# Side-chain preferences of a minibinder against NAD kinase

Target, NAD kinase from unclassified Elusimicrobiota: MANSSASRTTRRAFGSAFIFRNESKPDSERTLALILSLLKTRGVRTWVEEGRGAGDALRRAEVSIALGGDGTMLRVAREVAPRGIPLLGVNIGNLGFLAGTEASEIRRRLDAALAGRFVVEERWMLSTEIYRGGRRAFGPELALNECVIRCGDQARAITLSTRSGERFVADYFGDGLIVATPTGSTAYSLAASGPIVDPSLDVTLVAPICPHTLTQRPLILPAHLPLTIRLGRRRADEMPRVLVSLDGQTSRELKLGDEVRVRRAETPLRLLVPPGRSFFEVLRRKLKWGQ

Starting design, a 78-residue minibinder: MSRVEQAKVIYRKSMAMYRQLRALIGDPDDLLLRAVERYLQRMKDKIESGEVTARELRQFRAMLEMIREVLEEVRAAQ

This is the structural model for those sequences.
């Protein structure tokens, strides 16, 4: 070095970091070692997830770093968003919509992030509760992408009576219903013919799964209005098994008459992404538009 | 040379670089050192199993290159 770096490094954007990883991915070990080396040589105090969850160490971290794909990001979002701790995603493997940094770029990106060169993208999250007999039976639980209500019995359909705020939306008759965030518009909602939605929009998607009525198209509704979905049946015969699934990672069984309440969570996920990174660039690459 | 024999060569080189890294860092409980140690143990276990796939051999080579890069980074910070 031509000069001492002491005075230049005293203004770094963060001095502590907590690293989340998926231990089952062998490629993550190499990337983890590289990140640890970079943080160590820049004087950043660091903790690594060791299977016990985040614990007290996460509260002391100014930034969180997640090594993995979108599935890891979904898990980590539920941990860091309530605490207001920003998340820098490092993609290991296939390109995801949530990881802002490829592993090959990590040296350059971490140095830029330590210098304060990043954009904070806020991604609002769903908060889901289940009420049974007027009492809360489950939740609140967070989801970044979607809350899915779905029957497992292929031979039977269910009725999901849906309200937005106080207004009746529809009785959805079919295999189920997806409630998605704009972030989730590229996940399960997309497979159910939902539109791709810019994450900056303050809307909620409601997409039926295999509806028996062809005219029940996905809806876009105001995110500030809570959704209430009550499980019923069309016929008097046996009720099929019905599950609520959050981000495809957590599930709970519903009973007849249960009410699923979905609202915007109090605290968004705060993603640290490179300046100039475009949602549309990621979209084109991930979905191979023109590639 | 067999994939197991190639893996043994890679392991020896990786271990030599790890020893240099350990000497520079000094703290045996260091997170970076432990991460490298865990990977080296995995490599050793695969070699001892006698079955190293072509994919695993490529991963071992990539890890050796990464350890070399890490060692250079730590030295440059001196």
């Amino acid at each position: 070095m031509a000069n001492s770096s002491a005075s230049r490094t005293t203004r770094r954007a963060f001095g502590s970091a907590f690293i989340f990883r998926n231990e089952s991915k062998p490629d993550s070990e190499r990337t983890l070692a590289l990140i640890l080396s970079l943080l160590k040589t820049r004087g950043v105090r660091t903790w690594v997830e060791e299977g016990r969850g985040a614990g007290d160490a996460l509260r002391r971290a100014e930034v969180s770093i997640a090594l993995g794909g979108d599935g890891t990001m979904l898990r980590v979002a539920r941990e860091v968003a309530p605490r207001g701790i920003p998340l820098l995603g490092v993609n290991i493997g296939n390109l995801g919509f949530l990881a802002g940094t490829e592993a090959s770029e990590i040296r350059r990106r971490l140095d830029a992030a330590l210098a304060g060169r990043f954009v904070v993208e806020e991604r609002w999250m769903l908060s889901t509760e289940i009420y049974r007999g007027g009492r809360r039976a489950f939740g609140p639980e967070l989801a970044l992408n979607e809350c899915v209500i779905r029957c497992g019995d292929q031979a039977r359909a269910i009725t999901l009576s849906t309200r937005s705020g106080e207004r009746f939306v529809a009785d959805y008759f079919g295999d189920g219903l997806i409630v998605a965030t704009p972030t989730g518009s590229t996940a399960y909602s997309l497979a159910a013919s939902g539109p791709i939605v810019d994450p900056s929009l303050d809307v909620t998607l409601v997409a039926p799964i295999c509806p028996h009525t062809l005219t029940q198209r996905p809806l876009i509704l105001p995110a500030h209005l809570p959704l209430t979905i009550r499980l019923g049946r069309r016929r008097a015969d046996e009720m099929p098994r019905v599950l609520v699934s959050l981000d495809g990672q957590t599930s709970r069984e519903l009973k007849l008459g249960d009410e699923v309440r979905v609202r915007r969570a109090e605290t968004p996920l705060r993603l640290l992404v490179p300046p100039g990174r475009s949602f549309f660039e990621v979209l084109r690459r991930k979905l191979k538009w023109g590639q | 040379m067999s994939r197991v024999e190639q893996a043994k060569v890679i392991y020896r080189k990786s271990m030599a670089m790890y020893r240099q890294l350990r000497a520079l860092i000094g703290d045996p409980d260091d997170l970076l050192l432990r991460a490298v140690e865990r990977y080296l143990q995995r490599m050793k276990d695969k070699i001892e199993s006698g079955e190293v796939t072509a994919r695993e051999l490529r991963q071992f080579r990539a890890m050796l290159e990464m350890i070399r890069e890490v060692l250079e980074e730590v030295r440059a910070a001196q």

The site centers on a target helix running from about P26 to T41, with a neighboring strand that carries V48. In the starting design, binder helices 2 and 3 lay mostly nonpolar side chains over target A33, L36 and S37, while salt bridges to target E29, K40, R42 and R107 ring this patch.

All structures and effects described here are computed by comparing predicted complexes, and none is measured. Each mutant is made from the running best, initially the starting design, and is compared with it.

## Helices 2 and 3 along the target helix

The edit V74W puts a large aromatic ring on binder helix 3, where valine only grazes target T41. With V74W in place, the target is predicted to be engaged worse than by the running best. The mutant cannot be placed on the target with confidence, so there are no reliable contacts to explain the result.

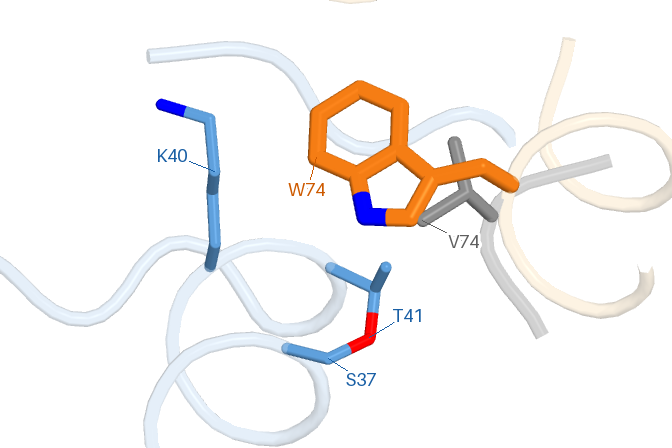
Binder edit V74W, with the old side chain in gray, the new one in orange, and target S37, K40 and T41 in blue. Only one of the repeated predictions is pictured each time, with dashes for its possible hydrogen bonds; the discussion ignores those that don't recur across predictions.

On binder helix 2, Y39M replaces a tyrosine that makes marginal contact with target E29. With Y39M, the modelled complex seems far more tightly bound, and the edit is carried forward. Methionine lies against target E29 and R30. The salt bridge to target E29 passes from binder R42 to binder R38, and binder M66 leaves target A33. A flexible, unbranched side chain probably fits along the aliphatic stems of the two charged target residues better than a rigid ring does.

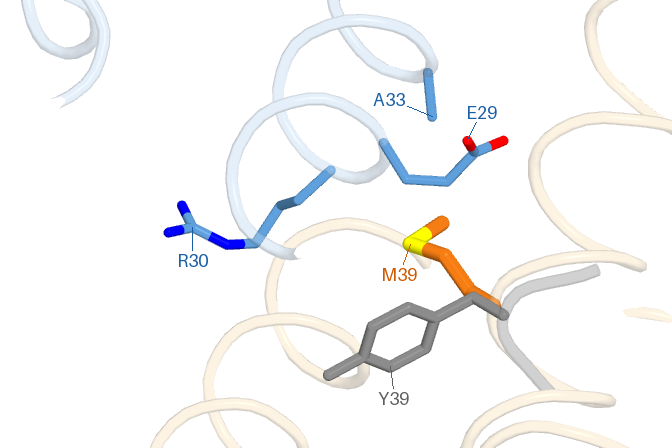
Binder edit Y39M with target E29, R30 and A33.

Q59E adds a negative charge to binder helix 3, at a glutamine that just brushes target P26 and D27. For the Q59E mutant, we expect binding to be stronger than the running best's, and the edit is kept alongside Y39M. Glutamate rests against target P26. Its charge may also suit the neighborhood of target R30, although no salt bridge appears in this mutant.

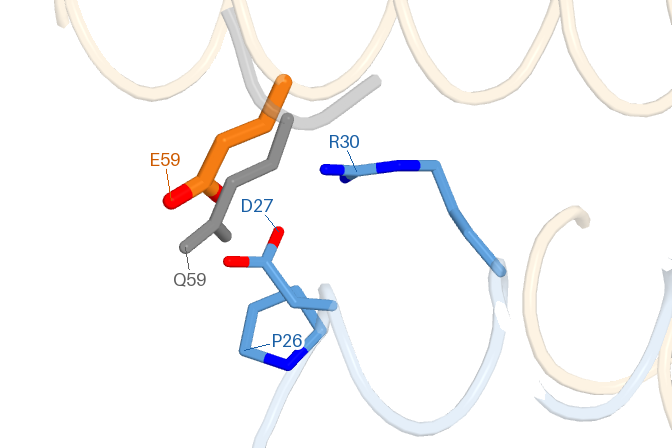
Binder edit Q59E with target P26, D27 and R30.

V70M lengthens a side chain of binder helix 3 that sits on target A33 and S37. With V70M in place, predicted engagement of the target is far worse than by the running best. Methionine keeps both partners and binder M39 gains target A33, but binder E73 loses its packing with target S37 and L38 and its hydrogen bond to T41. The longer chain may prop this part of helix 3 away from the target.

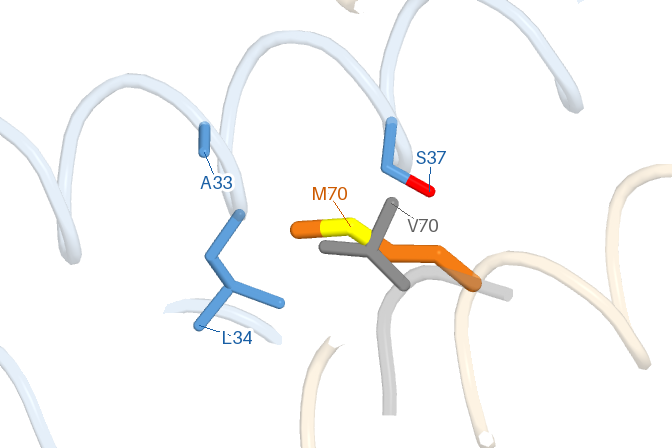
Binder edit V70M with target A33, L34 and S37.

Near the end of binder helix 3, A77K replaces an alanine in contact with target T41. With A77K, the computed complex seems more loosely bound, so alanine stays. Lysine still meets target T41, and binder E59 gains a salt bridge to target R30. These contacts do not account for the decline.

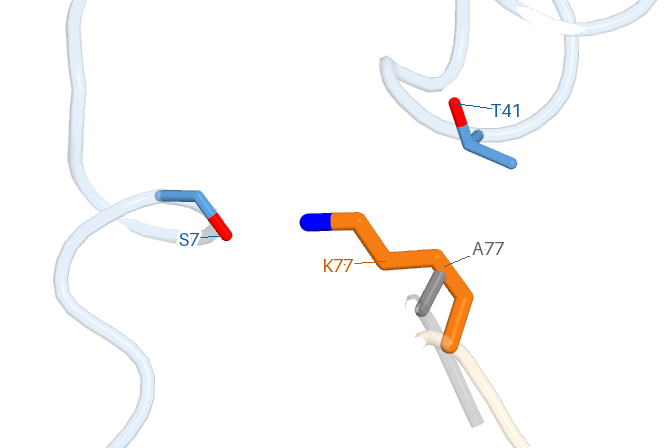
Binder edit A77K with target S7 and T41.

## The patch around target A33 and L36

A35M enlarges the alanine of binder helix 2 that faces target A33. For the A35M mutant, binding is expected to be far weaker than the running best's. Methionine reaches target E29 and L32 instead. Binder R42 regains its salt bridge to target E29, but binder L31 loses target L36, W47 and V48. Two facing alanines allow helices to approach closely, and added bulk probably shifts helix 2 enough to dislodge that leucine.

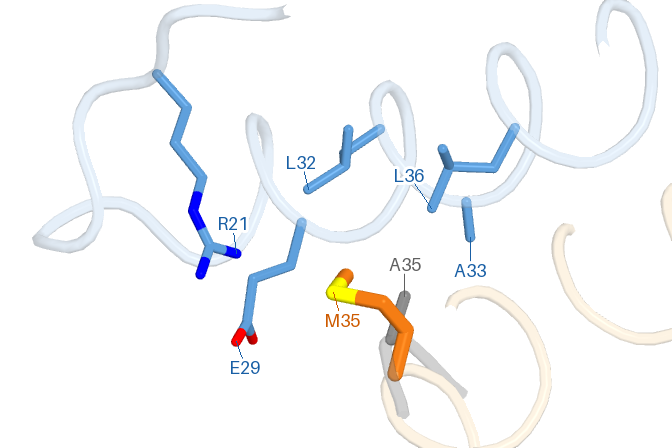
Binder edit A35M with target R21, E29, L32, A33 and L36.

A35W places an indole ring at the same binder position, again replacing the methyl group that meets target A33. With A35W in place, the target is predicted to be engaged far worse than by the running best. Tryptophan contacts target R21, L32 and L36. Binder R38 loses target E29, and binder M66 trades target L34 for A33, while binder R42 and E59 gain salt bridges. Both larger residues give up the contact with target A33, which suggests that close approach matters more here than extra surface.

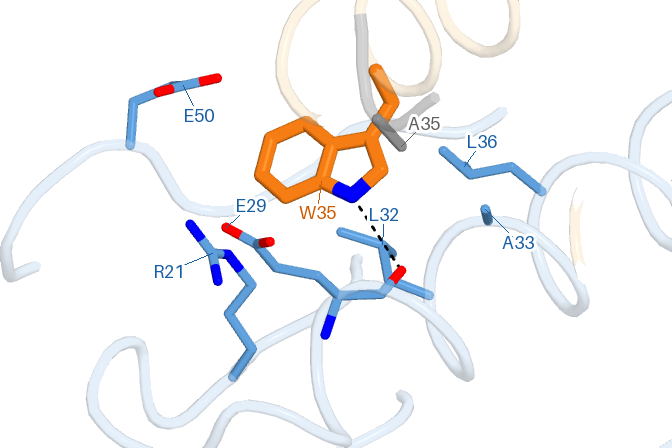
Binder edit A35W with target R21, E29, L32, A33, L36 and E50.

V70Y substitutes an aromatic ring for the binder valine lying over target A33 and S37. With V70Y, the modelled complex seems much more loosely bound. Tyrosine keeps target S37 but extends toward K40 and T41. Binder M39 and M66 both lose target R30, and binder E73 loses target S37, although binder E59 and M66 pick up other contacts. The ring appears too large for the valine's space, with effects that spread along the interface.

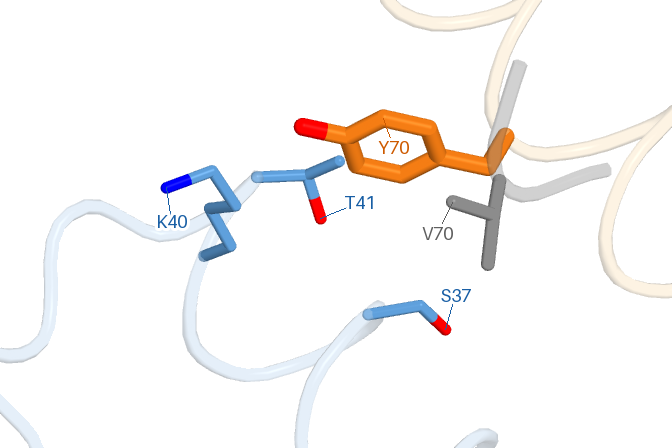
Binder edit V70Y with target S37, K40 and T41, the old binder superimposed on the new pose.

At the start of binder helix 2, L31Y replaces a leucine nestled between target L36 and the strand residues T46, W47 and V48. For the L31Y mutant, we expect weaker binding than the running best's. Tyrosine touches the same four residues and binder L32 gains target K40, but binder V70 loses target A33 and binder E73 loses target S37 and L38. Accommodating the ring may tilt the binder at the expense of helix 3.

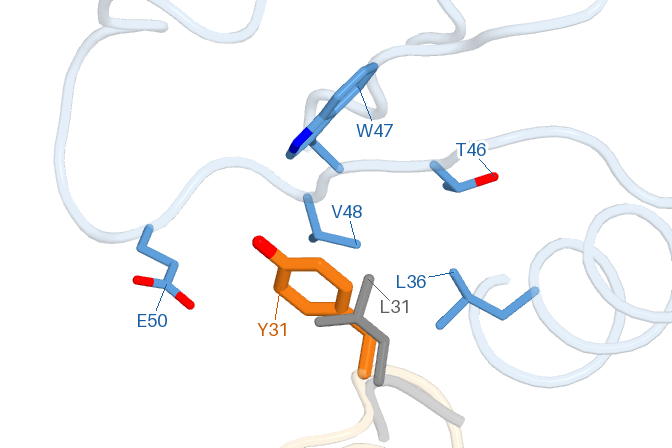
Binder edit L31Y with target L36, T46, W47, V48 and E50.

## Helix 3 at target L38 and T41

E73Q removes the charge from a binder glutamate that lies against target S37, L38 and T41, hydrogen-bonds to T41, and forms salt bridges with target R42 and R107. With E73Q in place, modelled engagement of the target is far worse than by the running best. Glutamine keeps target L38 and hydrogen-bonds to S37, but both salt bridges and the T41 contacts disappear, and binder V70 loses target A33. The amide seems to give up the electrostatic attraction while remaining too polar to offer much packing in return.

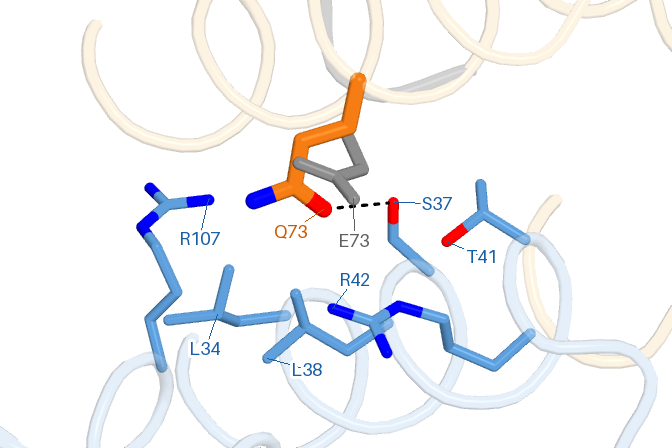
Binder edit E73Q with target L34, S37, L38, T41, R42 and R107.

E73I exchanges the same glutamate, with its hydrogen bond and salt bridges, for a branched hydrocarbon. With E73I, the predicted complex seems more tightly bound, and the edit joins Y39M and Q59E in the running best. Isoleucine packs against target S37, L38, T41 and R107. Charge is therefore dispensable at this position, probably because a well-fitting nonpolar group covers the surface without the cost of stripping water from a polar one.

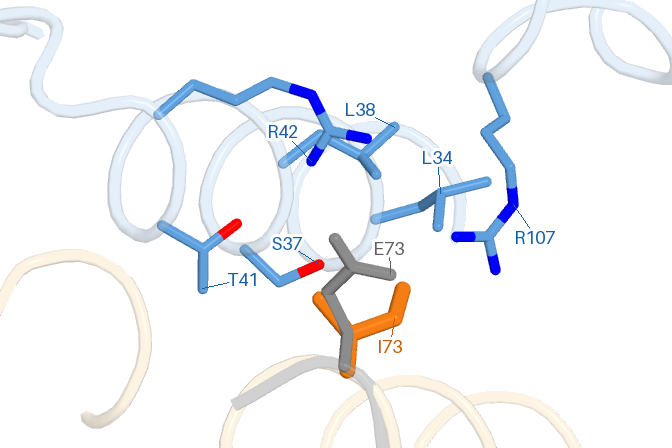
Binder edit E73I with target L34, S37, L38, T41, R42 and R107.

## The binder loop and the helical faces

In the binder loop before helix 2, D30W replaces an aspartate that forms a salt bridge with target K40. For the D30W mutant, binding is expected to be much weaker than the running best's. No dependable arrangement of the complex emerges, so the tryptophan's contacts are unknown. Loss of the charge pair is a plausible cause, but an effect of bulk cannot be separated from it in this mutant.

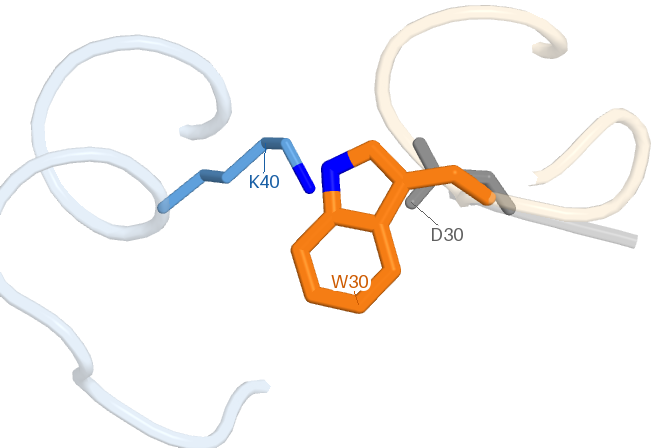
Binder edit D30W with target K40.

L32M alters a leucine of binder helix 2 that spans target A33, L36 and S37. With L32M in place, the target is predicted to be engaged less well than by the running best. Methionine retains target L36 and S37 but not A33, while binder D30 gains packing with target K40 and binder E69 with target L34. Leucine's branch probably fills the space above target A33 better than a linear chain.

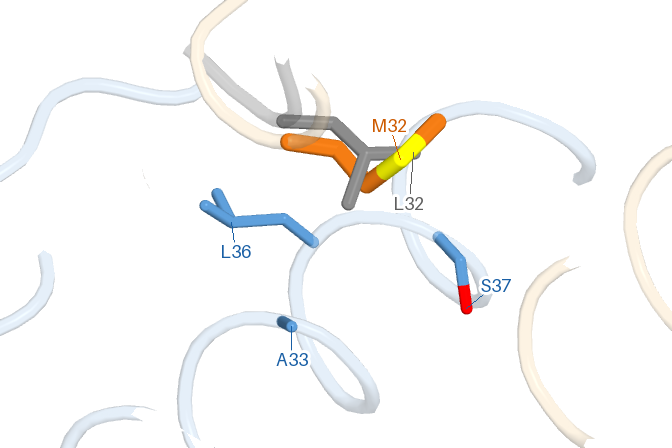
Binder edit L32M with target A33, L36 and S37.

V70S puts a small polar residue in place of the binder valine that covers target A33 and S37. With V70S, the computed complex seems far more loosely bound. Serine only skims target A33, L34 and S37, though binder E69 gains contact with target L34. Taken with the methionine and tyrosine mutants, this suggests a narrow preference for a compact nonpolar group that fills the gap without widening it.

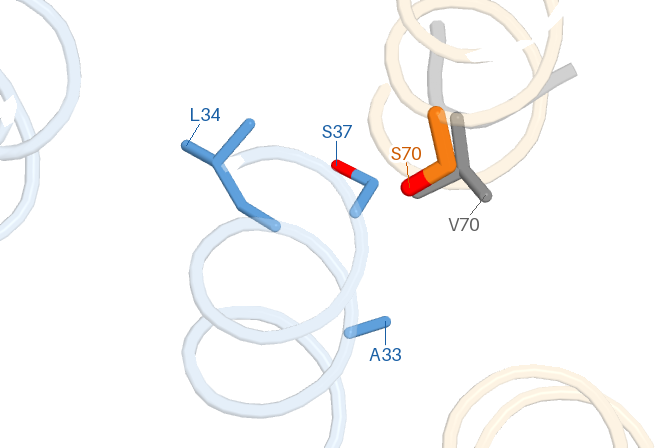
Binder edit V70S with target A33, L34 and S37.

On binder helix 3, E69F replaces a glutamate that forms a salt bridge with target R107 in the running best. For the E69F mutant, we expect binding to be far weaker. Phenylalanine settles against target L34 and A103. Binder I73 loses target R107, binder L31 loses target W47 and V48, and binder E59 comes near the like charge of target D27. The ring may draw the binder into a less favorable position, in addition to removing the arginine's charged partner.

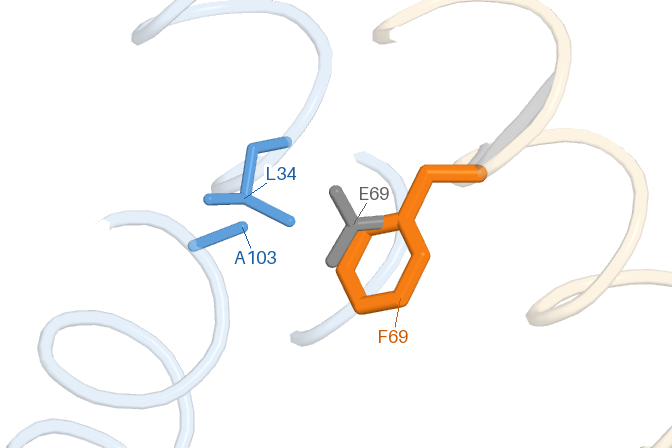
Binder edit E69F with target L34 and A103, the old binder superimposed on the new pose.

D30T swaps the binder loop aspartate, paired with target K40, for a neutral residue of similar size. With D30T in place, predicted engagement of the target is much worse than by the running best. Threonine makes no persistent contact with the target. Since small and large neutral replacements both fare poorly, the salt bridge is probably what this position contributes.

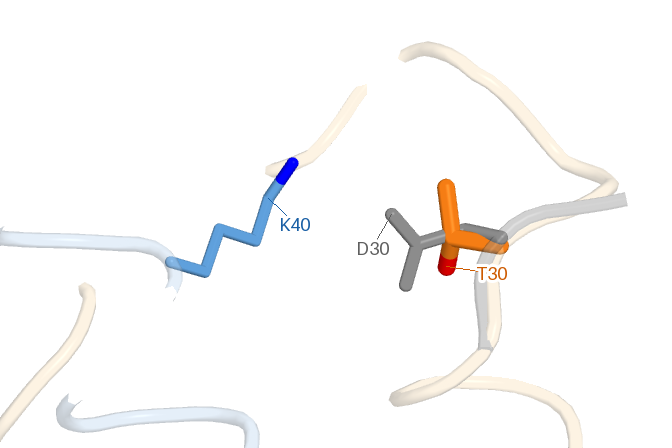
Binder edit D30T with target K40.

E59D shortens the binder glutamate that rests on target P26, preserving its charge. With E59D, the modelled complex seems about as tightly bound, and the running best keeps glutamate. Aspartate gives up the packing on target P26 and lies near the like charge of target D27, with no evident net cost. The advantage over glutamine may thus owe more to negative charge than to the proline contact.

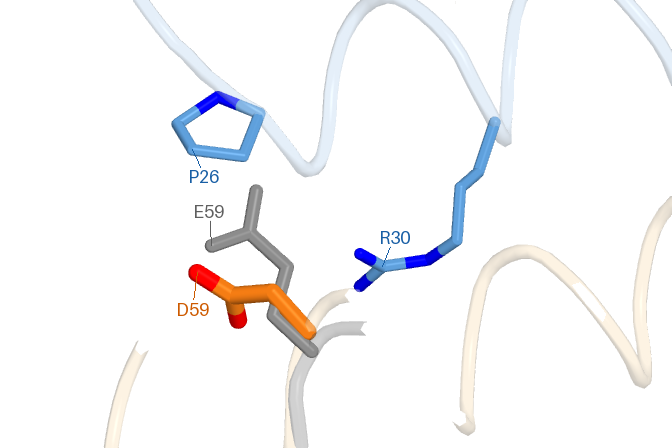
Binder edit E59D with target P26 and R30.

## The interface as a whole

The best design overall carries Y39M, Q59E and E73I: MSRVEQAKVIYRKSMAMYRQLRALIGDPDDLLLRAVERMLQRMKDKIESGEVTARELREFRAMLEMIREVLEIVRAAQ

It is predicted to bind far better than the starting design, and its interface is modelled with confidence.

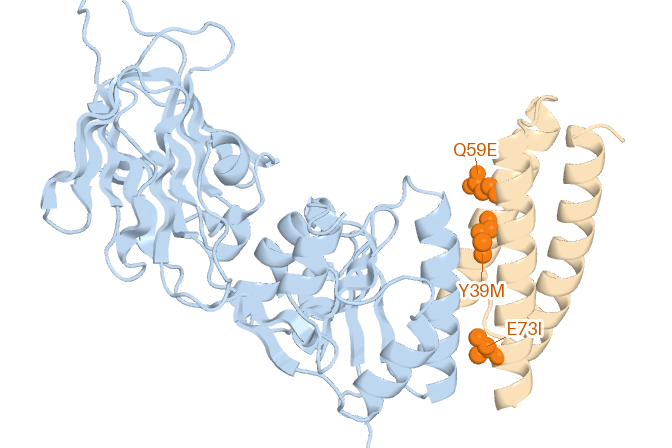
The final complex, with the target in pale blue, the binder in pale orange, and the side chains changed by Y39M, Q59E and E73I as orange spheres.

The predictions favor a closely fitted aliphatic surface along the target helix. On binder helix 2, this means leucine at 31 against target L36, W47 and V48, leucine at 32 over target A33, L36 and S37, alanine at 35 opposite target A33, and flexible methionine at 39 along target E29 and R30. On helix 3, it means valine at 70 over target A33 and S37 and isoleucine at 73 against target L38 and T41. Binder A62, M63 and M66 also cover target R30, but their preferences are untested.

Around this core, the predictions favor acidic binder residues: aspartate at 30 for target K40, glutamate at 69 for target R107, and either acid at 59. They disfavor added bulk at binder positions 35 and 70, serine at 70, glutamine at 73, methionine at 32, lysine at 77, and loss of the charge at 30 or 69. Aromatic rings fare worse than the retained residue at every position where they are compared, even when they reach new target residues, often because contacts elsewhere appear to suffer.